The binder covers an exposed strand edge on the GOLD domain of Saccharomyces cerevisiae Erp1, together with a neighboring strand and a tryptophan-bearing loop. The 68-residue minibinder pairs its first strand with this edge through backbone hydrogen bonds.

Target sequence: RKCFHKELSKGTLFQATYKAQIYDDQLQNYRDAGAQDFGVLIDIEETFDDNHLVVHQKGSASGDLTFLASDSGEHKICIQPEAGGWLIKAKTKIDVEFQV

Starting binder sequence: QERITLESTLFKFRKDDVEYMIIADAVDDDYVDLTFEIIDGNGNTYYAEARAEADELAEDIFFSFLNN

Computed backbone of the complex, before any changes:
Amino acid sequence: RKCFHKELSKGTLFQATYKAQIYDDQLQNYRDAGAQDFGVLIDIEETFDDNHLVVHQKGSASGDLTFLASDSGEHKICIQPEAGGWLIKAKTKIDVEFQV
Amino acid sequence: QERITLESTLFKFRKDDVEYMIIADAVDDDYVDLTFEIIDGNGNTYYAEARAEADELAEDIFFSFLNN
């Protein structure tokens, strides 16, 4: 789970794209993750409003998020892997590219 | 404009009708940050965070937490 803060003005567009990979022991390298492996959860909270959750997106292993800030203030954006099935152990890599 | 990479080890298991998910994130060569997501038998979700030495398994740390 990795979190960062962004000061967003009302009406600012936050855009993110993400791609997940899973370590494959047979390949001894990362491969693109599929829906059967794990998904990506993105949370956005308004920290100025008692950490009010405004985005809770459980997505597949790749995708995008577009968020329009409804109020001005500091937002906390958190990204984490989410197990979609029963995983005992998985090495994951999530690459995120975003802009405001 | 900005890019981040998150490398995590994910553990998921069930014990005594409780579902556990543990996310281990590397901080540096010596430490990992742990995030616990726990769903009890009634469907309530709990979150916990801890920092551990990188040579410990997240699973072992988690069981130590439960026994204390």
């Amino acid at each position: 789970r990795k979190c960062f803060h962004k000061e967003l003005s009302k009406g600012t567009l936050f855009q993110a794209t993400y791609k997940a990979q899973i370590y494959d022991d047979q390949l001894q390298n990362y491969r693109d993750a599929g829906a059967q492996d794990f998904g990506v959860l993105i949370d956005i909270e308004e920290t100025f409003d008692d950490n009010h959750l405004v985005v809770h997106q459980k997505g597949s292993a790749s995708g995008d998020l577009t968020f329009l800030a409804s109020d001005s203030g500091e937002h906390k954006i958190c990204i984490q892997p989410e197990a979609g099935g029963w995983l005992i152990k998985a090495k994951t890599k999530i690459d995120v590219e975003f802009q405001v | 404009q900005e890019r981040i990479t998150l490398e995590s080890t994910l553990f998921k298991f069930r014990k005594d009708d409780v579902e556990y998910m543990i996310i281990a994130d590397a901080v540096d060569d010596d430490y990992v940050d742990l995030t616990f997501e726990i769903i009890d038998g009634n469907g309530n979700t709990y979150y916990a965070e801890a920092r551990a030495e990188a040579d410990e398994l997240a699973e072992d740390i988690f069981f130590s937490f439960l026994n204390n």

All structures and binding effects here are model predictions, and experiments might show otherwise. Each trial changes the best binder so far, called the parent sequence.

## Trial 1: R3S+I4W

In the binder's first strand, R3 grazes target D95, V96 and E97, while I4 rests against target F4 and V96. The predicted affinity conferred by R3S+I4W roughly equals that of the parent sequence. S3 meets target E97, and W4 additionally reaches target K2, I79 and F98. The site apparently accommodates a large ring, but the pair brings no clear benefit and is dropped.

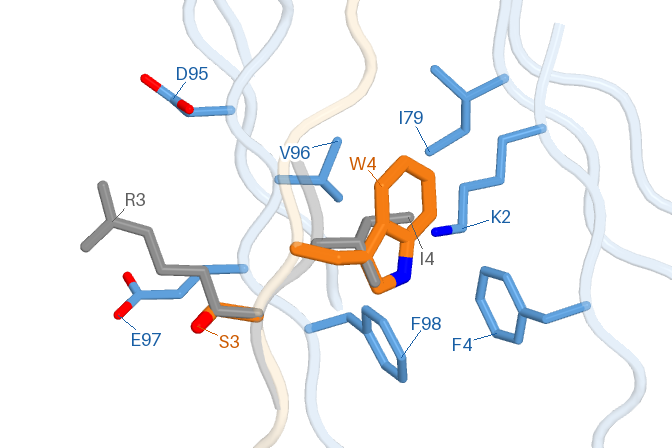
R3S+I4W near target F4, V96 and F98, with old side chains in gray, new ones in orange and target residues in blue. Each close-up shows one of several predicted models, with close polar atoms joined by dashes; the description keeps to bonds found in a majority of the models.

## Trial 2: M21Q+I23V

In the binder's second strand, M21 only brushes target Q80 through A83, and I23 contacts target Q80 and P81. The binder carrying M21Q+I23V slightly outperforms the parent sequence in predicted binding. Q21 hydrogen-bonds to target E82 and the A83 backbone, while V23 still touches target P81. A polar side chain may suit these partners better than methionine does. Both changes are carried forward.

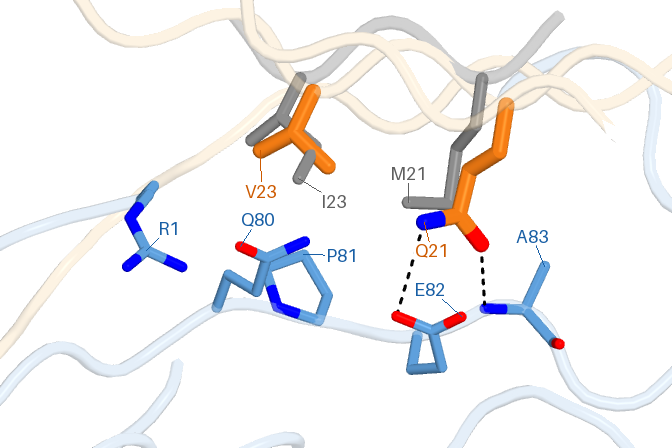
M21Q+I23V beside target Q80, P81, E82 and A83.

## Trial 3: L6I+F65I

Binder L6, in the first strand, lies against target K2, I79 and I94, whereas F65, in the binder's helix, has no lasting target contact. The L6I+F65I variant is predicted to bind better. I6 retains target K2, I79 and the backbone bond to I94. I65 stays off the interface, although binder F62 now meets target I88. Isoleucine's preference for strands may help, but the two changes cannot be separated. Both are kept.

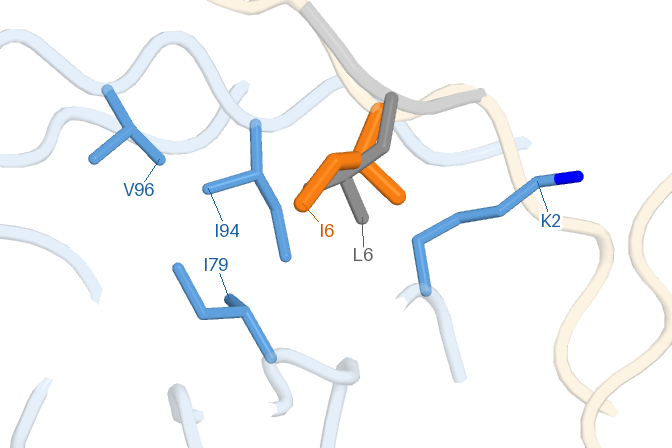
L6I among target K2, I79, I94 and V96.

## Trial 4: Q1T+L10Y

The binder's terminal Q1 skims target E97 through Q99, and first-strand L10 nestles among target F38, P81 and A83. With Q1T+L10Y in place, predicted binding falls. T1 hydrogen-bonds to target Q99. Y10 bonds to the target's A83 backbone but leaves F38, and binder Q21 loses its hydrogen bond to target E82. The larger ring may disturb its neighbors. The parent sequence stands.

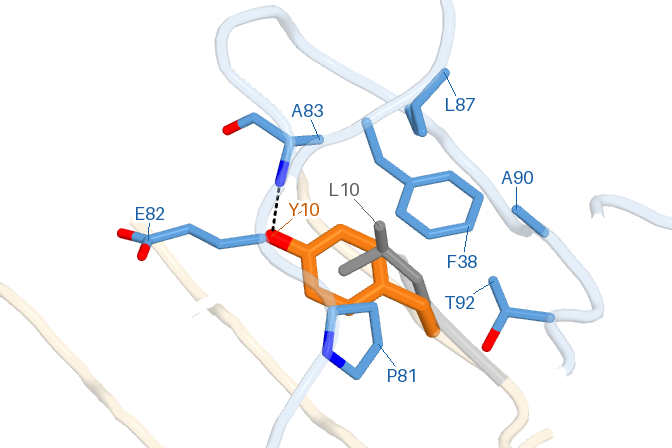
L10Y near target F38, P81, E82 and A83.

## Trial 5: Q1I+V23W

Binder Q1 is only loosely engaged, and second-strand V23 sits against target P81. Variant Q1I+V23W shows a large loss in computed affinity. I1 contacts target E97 and Q99, and W23 reaches target Q80 and bonds to the P81 backbone. Binder L10, however, loses target F38 and P81, suggesting that tryptophan crowds it out. Neither change is kept.

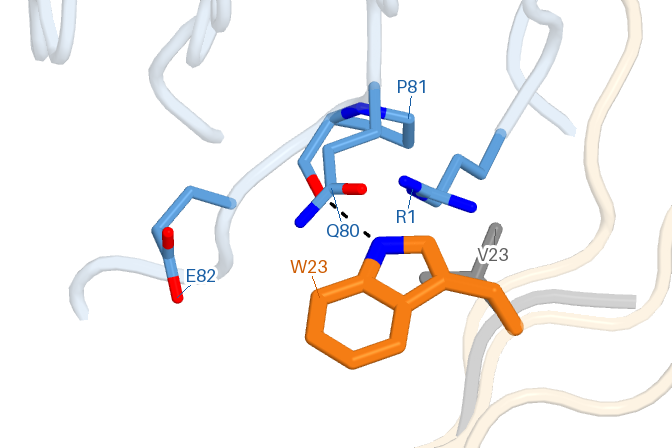
V23W beside target Q80, P81 and E82.

## Trial 6: E7Y+Q21K

First-strand E7 touches target K93, while binder Q21 hydrogen-bonds to target E82 and A83. E7Y+Q21K slightly raises this binder's predicted affinity. Y7 lies against target Y30 as well as K93. K21 forms a salt bridge with target E82 and hydrogen bonds with Q80 and the P81 backbone. Binder K12 also gains a bridge to target E82. Charge pairing and the added aromatic contact could each contribute, and both changes enter the parent sequence.

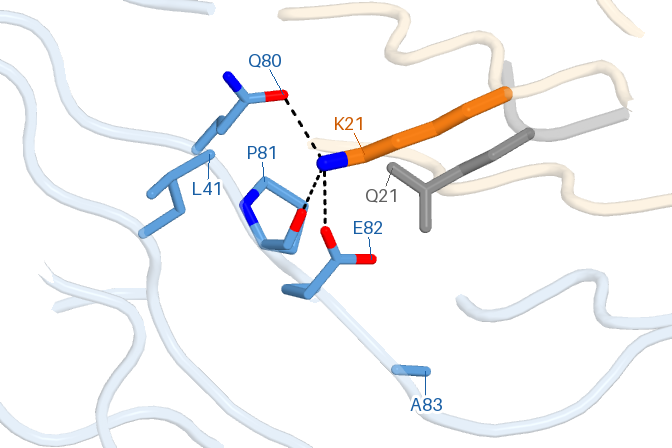
Q21K beside target Q80, P81, E82 and A83.

## Trial 7: T9E+R14E

Along the binder's first strand, T9 lightly touches target K89 through K91, and R14 leans on target W86. The modelled affinity conferred by T9E+R14E trails that of the parent sequence. E9 gains a salt bridge with target K89, but E14 loses target W86 and binder K12 loses its bridge to target E82. These losses probably outweigh the new charge pair. Both changes are discarded.

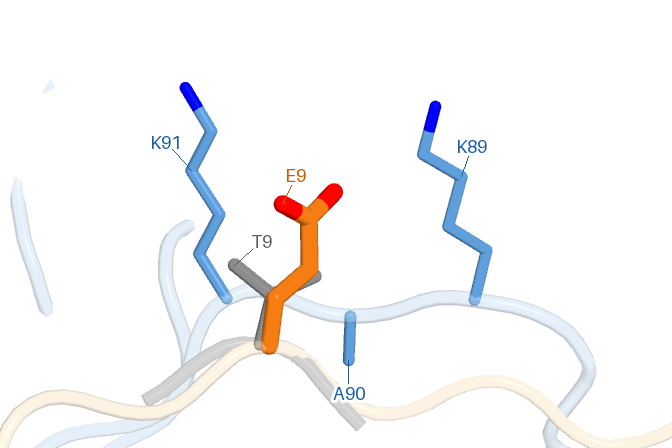
T9E alongside target K89, A90 and K91.

## Trial 8: Q1P+K12A

Binder Q1 makes only glancing contact, whereas first-strand K12 bridges to target E82, bonds to the A83 backbone and touches W86 and I88. The binder carrying Q1P+K12A is expected to underperform the parent sequence in binding. P1 meets target E97. A12 preserves the backbone pairing but cannot make lysine's side-chain bonds, a plausible source of the loss. The pair is dropped.

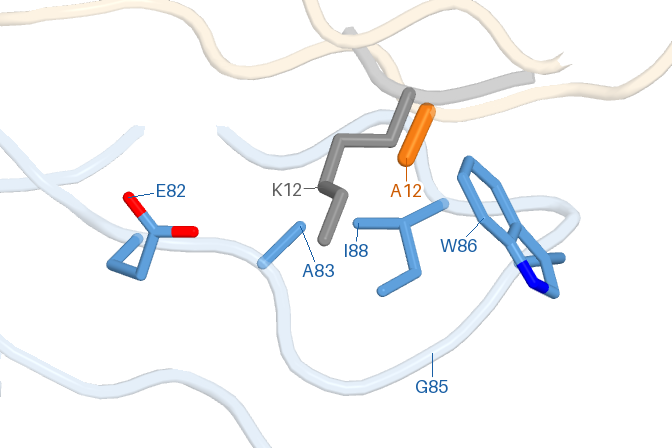
K12A near target E82, A83, W86 and I88.

## Trial 9: K12W+R14W

Binder K12 and R14 both contact target W86, and K12 also pairs with target E82. The K12W+R14W variant is predicted to bind worse. W12 settles against target A83, G84 and G85, W14 finds no stable partner, and binder E19 also loses target W86. Aromatic bulk seems a poor substitute for long, flexible, positive side chains here. The parent sequence is retained.

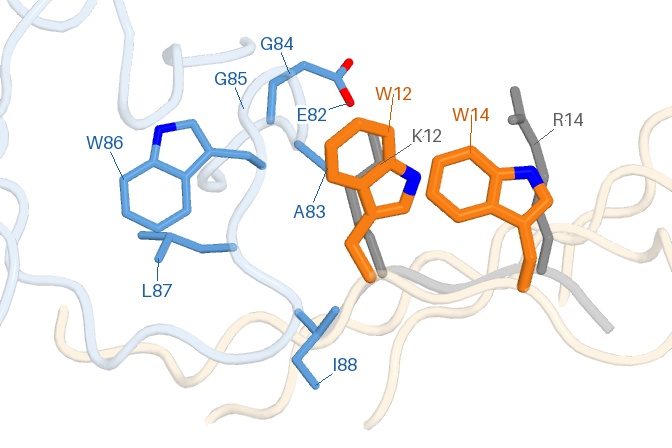
K12W+R14W along target E82 through I88.

## Trial 10: R14E+D25E

Binder R14 rests on target W86, and second-strand D25 hydrogen-bonds to the backbone of target R1. With R14E+D25E in place, computed binding falls. E25 adds a bond to the target's K2 backbone, but E14 again leaves target W86, and binder K12 again loses target E82. The repetition casts suspicion on R14E, although it is never tested alone. Neither change is adopted.

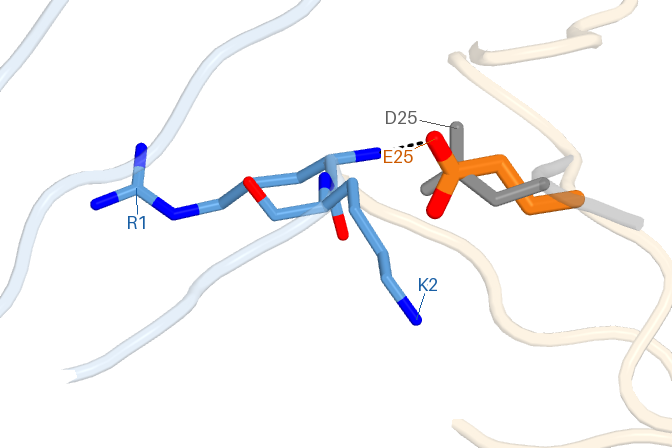
D25E next to target R1 and K2.

## Trial 11: K12A+R14V

Binder K12 supplies polar bonds to target E82 and A83, while R14 adjoins target W86. Variant K12A+R14V shows a loss in predicted affinity. V14 still touches target W86, but A12 lacks the lysine's polar bonds, and binder K21 loses its hydrogen bonds to target Q80 and P81. Keeping the tryptophan contact appears insufficient when this network is weakened. The pair is set aside.

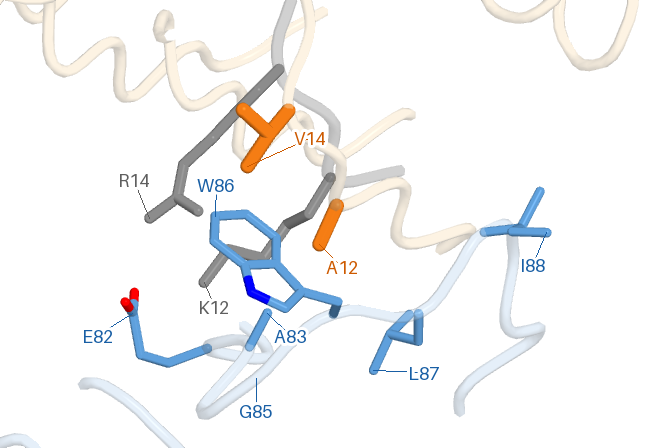
K12A+R14V near target E82, A83, W86 and L87.

## Trial 12: T9E+K21Q

Binder T9 grazes target K89 through K91, and K21 engages target Q80, P81 and E82. T9E+K21Q lowers this binder's modelled affinity. E9 touches target K91, this time without a salt bridge. Q21 recovers its earlier hydrogen bonds, but neither it nor binder K12 forms a salt bridge with target E82. This fits a preference for lysine at position 21, though T9E may share responsibility. The parent sequence stays.

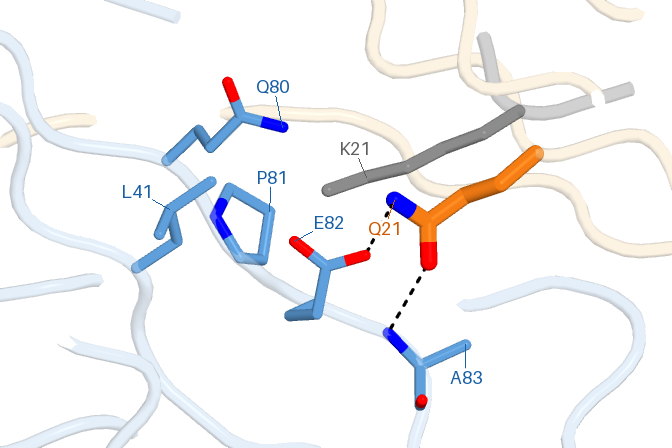
K21Q beside target Q80, P81, E82 and A83.

## Trial 13: Q1Y+E19V

Binder Q1 brushes target E97 through Q99, and second-strand E19 lies against target W86. The predicted affinity conferred by Q1Y+E19V trails far behind that of the parent sequence. Y1 contacts target E97 and Q99, but V19 loses target W86, and binder K12 loses its bridge to target E82. Glutamate may help organize this region, although the contacts do not fully explain so large a drop. Both changes are rejected.

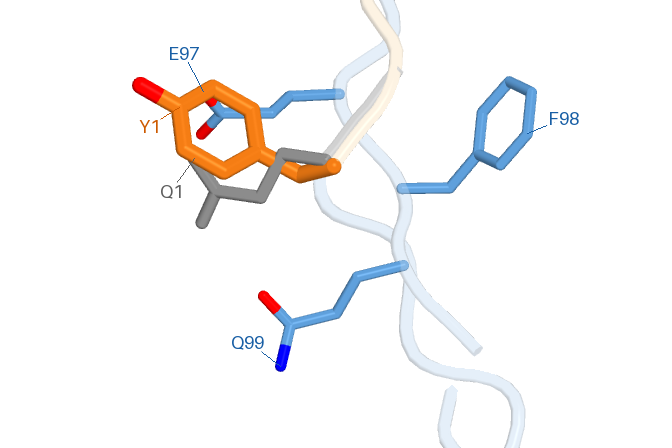
Q1Y near target E97, F98 and Q99.

## Trial 14: Q1S+I6Y

Binder Q1 sits at the fringe of the interface, while I6 fits against target K2 and I79. The binder carrying Q1S+I6Y underperforms the parent sequence in computed binding. S1 hydrogen-bonds to target E97, and Y6 trades target I79 for side-chain contact with I94. Binder E2 and I4 lose packing against target F98 and V96, respectively, so the ring may unsettle the strand. Neither change is kept.

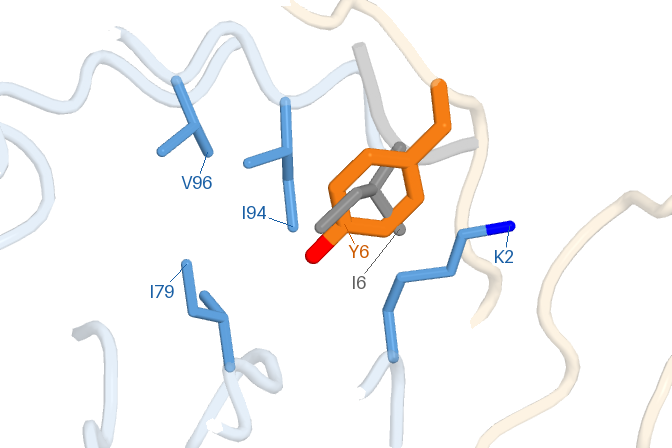
I6Y among target K2, I79, I94 and V96.

## What the predictions favor

The best design comes from trial 6 and differs from the start by L6I+E7Y+M21K+I23V+F65I. It is predicted to bind far better than the starting binder, and its interface is modelled with moderate confidence.

Final binder sequence: QERITIYSTLFKFRKDDVEYKIVADAVDDDYVDLTFEIIDGNGNTYYAEARAEADELAEDIFFSILNN

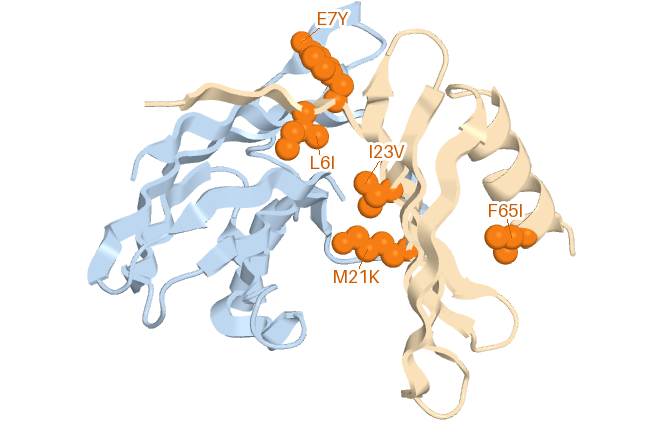
The final complex, with the target in pale blue, the binder in pale orange and side chains that differ from the start as orange spheres.

The interface rests on backbone pairing at binder positions 2, 4, 6, 8, 10 and 12. Because changes come in pairs, individual side-chain preferences remain inferences. The predictions favor modest aliphatic side chains at binder I6, L10 and V23, near target I79 and P81, and tyrosine at position 7 beside target Y30. They also favor lysines at binder positions 12 and 21 around target E82, with binder R14 and E19 kept against target W86.

Binder position 4 tolerates isoleucine or tryptophan, and no pair that alters Q1 helps. The predictions disfavor bulky rings at binder positions 6, 10, 12, 14 and 23, glutamate at 9 or 14, and new contacts made at the expense of the network around target E82 and W86.